The target was the HutD protein from Myroides. Its binding site was a stretch of beta strand available for backbone pairing, together with the neighbouring strands and loops.

Target sequence: MKVRIIERIQVKPSIWSGGKTYEYCIYPPEGSYSDRQFVLRISSATIESVPSTFTKFEGFRRYLVMLDNTLQINHNKEDKEYKQDSMFVFNSSDDITSFSQGTDFNLMLAHSIQDEVVELRVFPFMTKCNFVFVFALKAMDIRVNKEIFKVEQGDCVVVENPNEVLLDIEMGNRSIVGYLNL

The starting design was a 72-residue minibinder: NRKKLTKEELEKLFRKRIKKQYEDPVDILSLEAEFEEDENGEEYVKAHVDYEVGGEEIDAVYVLKADEENLR

Backbone model:
């Protein structure tokens, strides 16, 4: 297995008219968001202009967590609110307008991905999944089996586990966690 | 799955699975579970659960292929 620490300060953001987007990773690595050629993408956006309408496209389930604000949205013509550090799950084809400035975590999974779990979690967990991520909401230590890593707020730890060995993962703080098979 | 679970039966399934993870009492704050279908007609179960254990809140989403193993 391989552990990747993706430090936020090392991610070069893409700047656009409404804000900026930090793309932490995309799988397969040769894939592209603009071409919709991927099965998994982890990103974080800082939204500076509201209202902000989400781009619609087919084939993905999205997980969004506001990191520093309440999320106030219109979702398919229904007003909804999600507290900071609460999960909003939706389809990439949904009609969404956001009225909240701030920074988010965003996970996109192609619908071809099956049997996933995505959580805001503090407790240790075990998995044999071939892909795991941990997005740090605060500076912490993270243990992956016998190895300990230091991460800062906004860093993302990715564990690539192609041989599906048992992973025992412990986070020092509540984190956004996902485990699934690519 | 030859027998489709009702929404209530799905919710009971997820309550049971979550409570089995912990020795401490689990307080389910909210749970919604439903069948979904993707663009290819493949059926999935999505469950969104908000719960507390030992004073810690967990917000969890499970997406499971709707088959016998996952829904038993």
């Amino acid at each position: 297995m391989k552990v990747r620490i993706i430090e936020r300060i090392q991610v070069k953001p893409s700047i656009w008219s409404g804000g900026k987007t930090y793309e932490y990773c995309i799988y397969p690595p040769e894939g592209s968001y603009s071409d919709r050629q991927f099965v998994l993408r982890i990103s974080s956006a800082t939204i500076e202009s509201v209202p902000s309408t989400f781009t619609k496209f087919e084939g993905f389930r999205r997980y969004l967590v506001m990191l520093d604000n309440t999320l106030q949205i219109n979702h398919n013509k229904e007003d909804k609110e999600y507290k900071q550090d609460s999960m909003f799950v939706f389809n990439s084809s949904d009609d969404i307008t956001s009225f909240s400035q701030g920074t988010d975590f965003n996970l996109m999974l192609a619908h071809s991905i099956q049997d996933e779990v995505v959580e805001l979690r503090v407790f240790p967990f075990m998995t044999k999944c071939n892909f795991v991520f941990v997005f740090a909401l605060k500076a912490m230590d993270i243990r992956v089996n016998k190895e300990i890593f230091k991460v800062e707020q906004g860093d993302c730890v990715v564990v690539e586990n192609p041989n599906e060995v048992l992973l025992d993962i412990e986070m020092g703080n509540r984190s956004i966690v996902g485990y699934l098979n690519l | 799955n030859r027998k489709k679970l009702t929404k209530e039966e799905l919710e009971k399934l997820f309550r049971k699975r979550i409570k089995k993870q912990y020795e401490d009492p689990v307080d389910i704050l909210s749970l919604e579970a439903e069948f979904e279908e993707d663009e290819n007609g493949e059926e999935y179960v999505k469950a969104h659960v908000d719960y507390e254990v030992g004073g810690e809140e967990i917000d969890a989403v499970y997406v499971l292929k709707a088959d016998e193993e996952n829904l038993r």

The binder's third strand lay along target residues D115 to L120, with binder D59, V61 and V63 supplying backbone hydrogen bonds. Beside this pairing, target Y63, M87 and V89 offered a largely hydrophobic patch. Target F123 stood at one end of the site and H111 at the other. However plausible they seem, all the structures and binding effects described here were computed rather than measured.

The first step, D24->E in a binder loop, gave a design predicted to bind more tightly than the start. Aspartate had made no steady contact with the target, whereas glutamate, one methylene longer, just grazed target F123. Binder I58 shifted from F123 to target E119 and R121, and binder L64 met target D115, while some contacts with target M87 lapsed. The light touch at position 24 hardly explained the gain, so the wider adjustment may have contributed. This design became the incumbent.

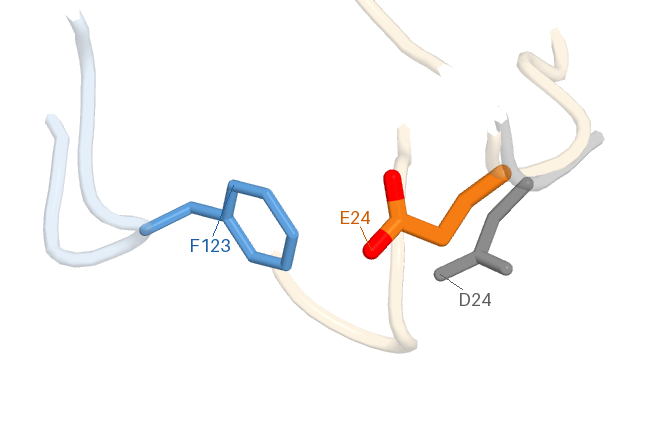
D24->E near target F123, with the old binder laid onto the new pose, the old side chain in gray, the new one in orange and the target in blue. Only one of the repeated predictions is pictured each time, with dashes for its possible hydrogen bonds; the text follows the consensus of the predictions, so the two can differ.

With I58->V, in the third strand, predicted binding stayed about the same. The smaller valine kept target R121, gave up E119 and touched F123, while binder D59 gained contacts with target M87 and L120. Both side chains are beta-branched and suit a strand, which may explain the even trade. The incumbent kept I58.

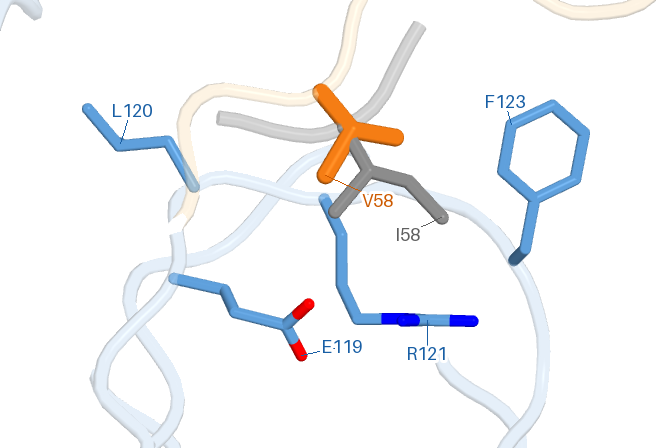
I58->V with target E119, L120, R121 and F123.

The loop mutations Y22->F/E39->H were predicted to make the binder hold more weakly. Phenylalanine still rested against target F123 but lacked the hydroxyl for tyrosine's hydrogen bond to target R121, although binder Q21 picked up a bond to that arginine. Histidine at 39 lost the glutamate's hydrogen bond to target H111 and found no stable partner. Either mutation could have been responsible, and neither was kept.

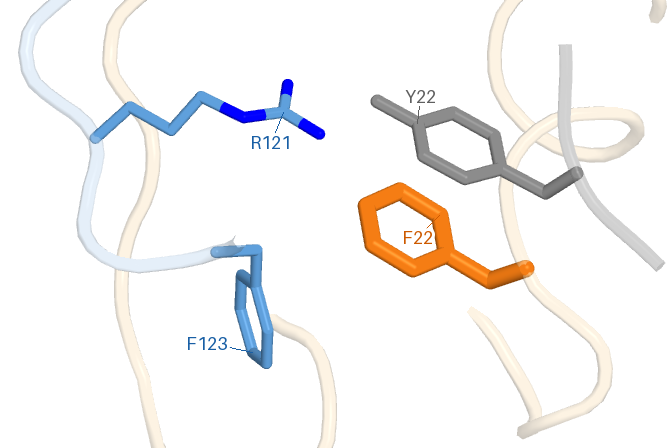
Y22->F with target R121 and F123.

Next came N70->I, and the variant was predicted to bind far more weakly than the incumbent. Asparagine, in the binder's terminal loop, had hydrogen-bonded to target D115. Isoleucine, whose side chain offers a carboxylate no donor, made no lasting contact, and binder L64 also left D115. Losing this polar link was a plausible cause, and N70 stayed.

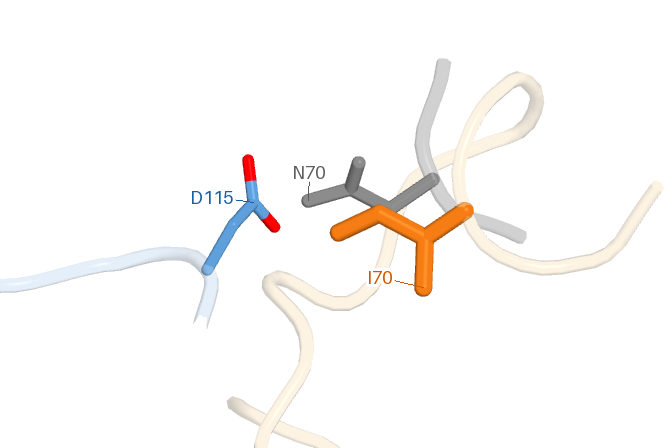
N70->I with target D115.

A design carrying E56->I in the third strand was expected to bind much more weakly. Both residues lay against target V122 and F123, and although binder I58 moved from target E119 and R121 to F123, the contacts did not explain so large a loss. Glutamate's charge may have suited a region close to target R121 and R174. The mutation was dropped.

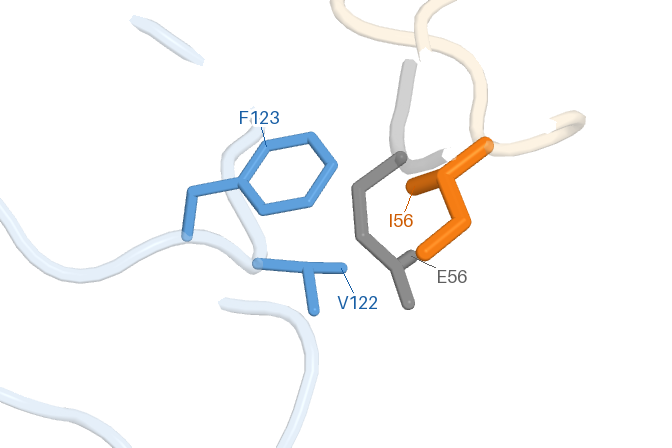
E56->I with target V122 and F123.

Y22->H/E39->M left the binder predicted to bind far more weakly. Histidine at 22 kept neither the bond to target R121 nor the ring contact with F123. Methionine at 39 removed a negative charge from beside target E58, but only brushed that residue and lost the bond to H111. Any relief of repulsion was apparently outweighed, though the two mutations could not be judged separately. The incumbent stood.

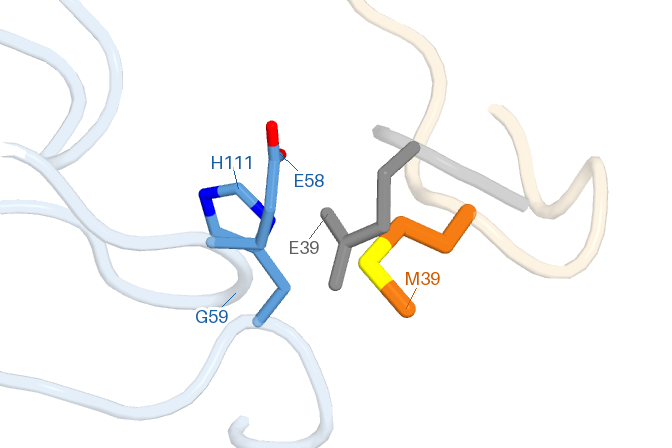
E39->M with target E58, G59 and H111.

For Y22->R/D59->E, the prediction was that the design would bind more weakly. Arginine still touched target F123, but put a positive charge beside target R121, where tyrosine had made a hydrogen bond. Glutamate at 59 preserved the strand pairing, added packing against target S86, M87 and L120, and bonded to the M87 backbone. Repulsion at 22 may have outweighed those gains, and the pair was discarded.

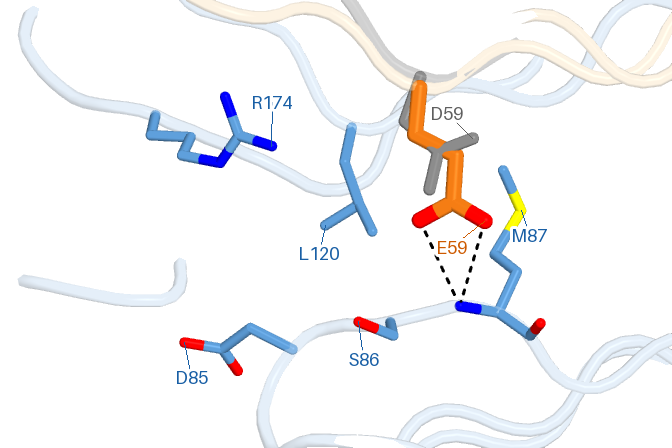
D59->E with target D85, S86, M87, L120 and R174.

After G54->P, the binder was modelled as binding far more weakly. Glycine had sat in the loop leading into the third strand, in glancing contact with target F123. The proline variant could not be placed reliably on the target, so its contacts were unknown. Proline's ring may have excluded a backbone shape that this turn needed. G54 was retained.

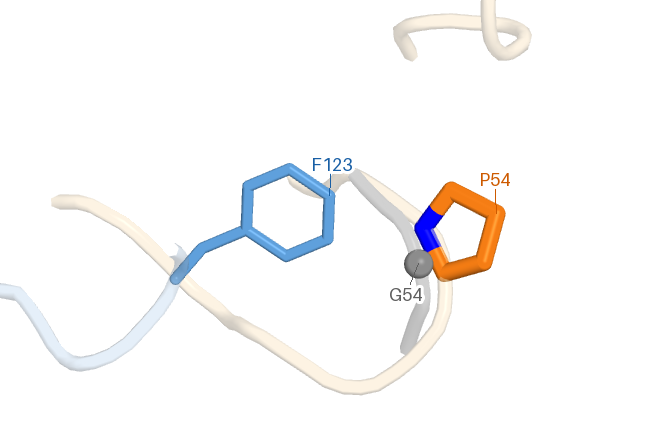
G54->P near target F123, with the variant laid onto the earlier design's pose.

The step A60->I/K65->N, both in the third strand, yielded a design predicted to bind much more weakly. Alanine had rested against target E119 and lysine against target Q114, but the variant's position on the target was too uncertain to interpret. A bulky isoleucine might have crowded the paired strands or the binder's own core, though asparagine could also have contributed. Neither mutation went forward.

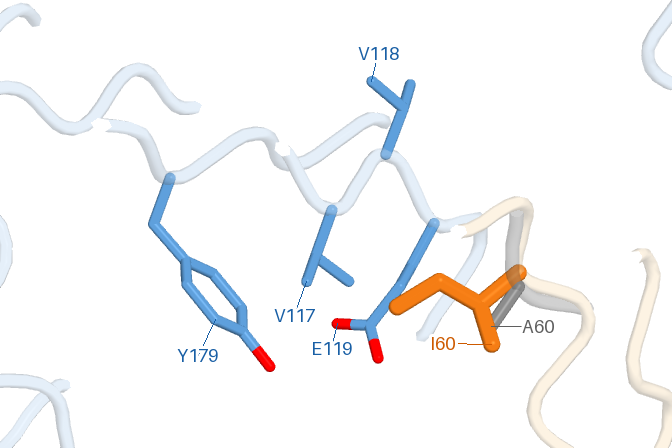
A60->I with target V117, V118, E119 and Y179, the variant laid onto the earlier design's pose.

The step E57->L/D59->I, also in the third strand, yielded a design predicted to bind more tightly. Position 57 kept its hydrogen bond to target R174, which used the binder's backbone. Isoleucine at 59 maintained the pairing with target L120 and added packing against L120 and D85. Elsewhere, binder Y44 met target Q114 and binder H48 met target V89. Isoleucine favors strands more than aspartate does, and removing an acid near target D85 may also have helped, but neither mutation was tested alone. Both joined E24 in the new incumbent.

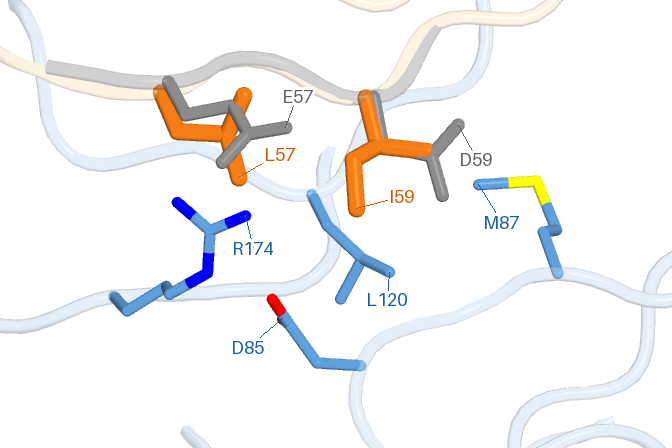
E57->L/D59->I with target D85, M87, L120 and R174.

Against that incumbent, the double charge reversal E39->K/K65->E was predicted to bind more weakly. Lysine at 39 lost the glutamate's hydrogen bond and packing with target H111, and binder D38 left that histidine too. Glutamate at 65 preserved the backbone bond to target Q114. The contacts pointed toward position 39, but a charge effect at 65 remained possible. The pair was set aside.

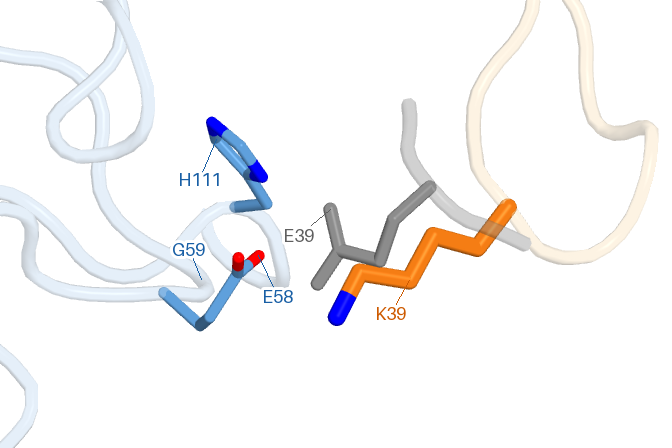
E39->K with target E58, G59 and H111.

E42->Q/Y62->H made little difference to computed binding. Position 42, in the second strand, only skimmed target Q114 in either form. In the third strand, histidine lay against target V117 as tyrosine had, suggesting that a smaller ring could serve. The incumbent was unchanged.

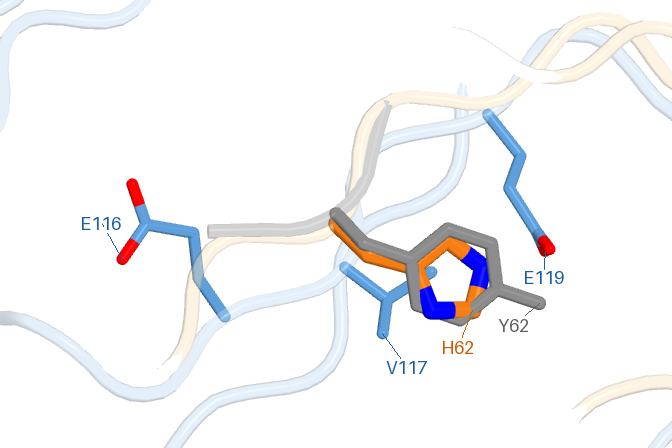
Y62->H with target E116, V117 and E119.

With D38->A in its first strand, the binder was predicted to bind about as tightly as before. Alanine still touched target H111, so the carboxylate seemed unnecessary. Neighbouring binder E39 exchanged its hydrogen bond to H111 for one to the backbone of target G59. The mutation was not adopted.

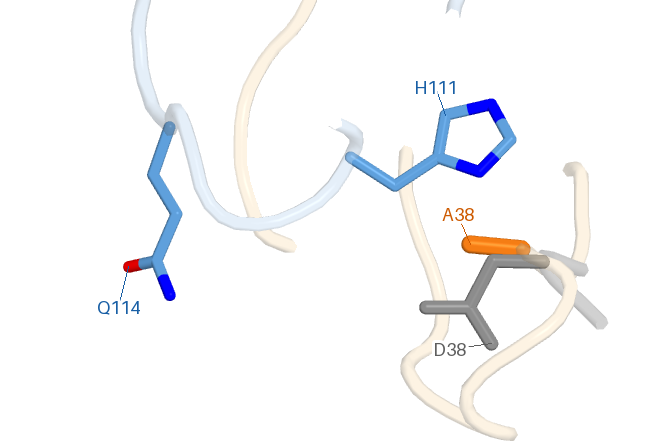
D38->A with target H111 and Q114.

Predicted binding was essentially unchanged by G54->E. Glutamate made fuller contact with target F123 than glycine had, and the other contacts held. The loop therefore did not seem to require glycine, which suggested that the earlier loss reflected proline's particular constraints. The incumbent kept G54.

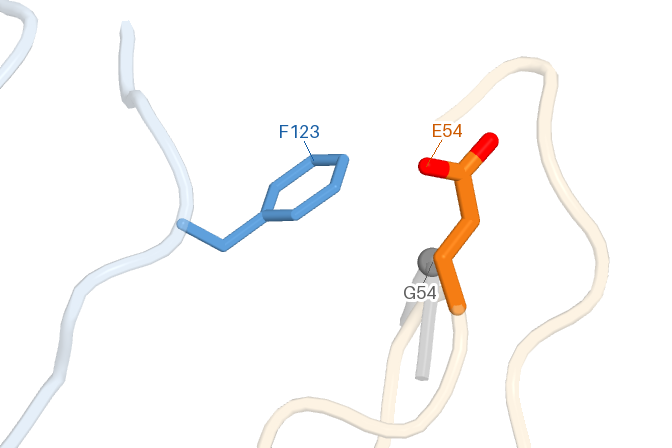
G54->E with target F123.

K12->E/V63->K was expected to bind neither more tightly nor more weakly to any clear degree. Position 12, in the binder's first helix, had no steady target partner before or after. Lysine at 63 still lay against target R61 and E116 and added hydrogen bonds to the backbone of target H111 and I113. However, its backbone pairing with target D115 lapsed, and binder D38 and E39 both left H111. The gains and losses may have cancelled, and the incumbent remained.

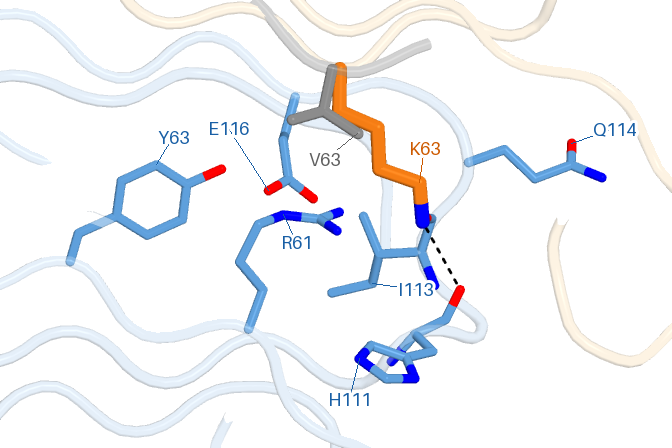
V63->K with target R61, Y63, H111, I113, Q114 and E116.

The best design overall carried D24->E/E57->L/D59->I. It was predicted to bind far more tightly than the start, and its interface was modelled with confidence.

Final sequence: NRKKLTKEELEKLFRKRIKKQYEEPVDILSLEAEFEEDENGEEYVKAHVDYEVGGELIIAVYVLKADEENLR

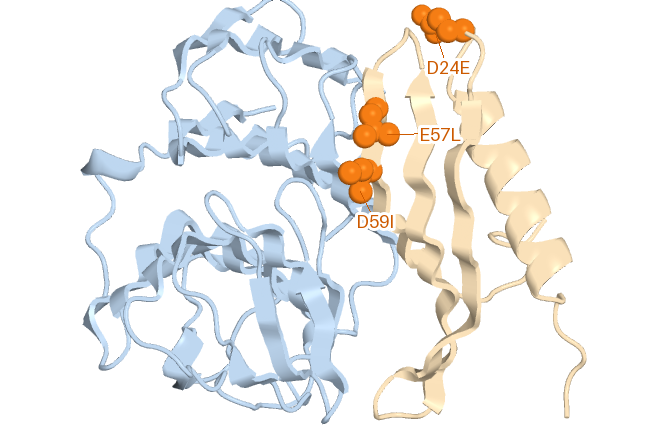
The whole final complex, with the target in pale blue, the binder in pale orange and the side chains that differ from the start as orange spheres.

Taken together, the predictions favored a binder whose third strand paired with target Q114 to L120 through the backbone of positions 59, 61, 63 and 65. Beta-branched hydrophobic side chains suited this strand, with binder I59 against target L120 and binder V61 on target Y63, M87 and V89, although I59 was favored only as tested, alongside L57. Around target R121 and F123, the preferred binder residues were glutamate at 24 and 56 and tyrosine at 22, which offered both a ring and a hydrogen bond. At the other end, the predictions favored keeping binder E39 and N70, with some caution. E39, like Y22, was never changed alone, and its bond to target H111 could be lost without cost when other contacts formed. The bond from N70 to target D115 was absent from the final model.

The models tolerated alanine at binder position 38, glutamate at 54 and valine at 58, as well as histidine at 62 and lysine at 63 within their pairs, all without clear gain. They disfavored proline at 54 and isoleucine in place of the polar residues at 56 or 70. On the less certain evidence of paired mutations, they also argued against a positive charge at 22, added bulk at 60 and charge reversal at 39 and 65.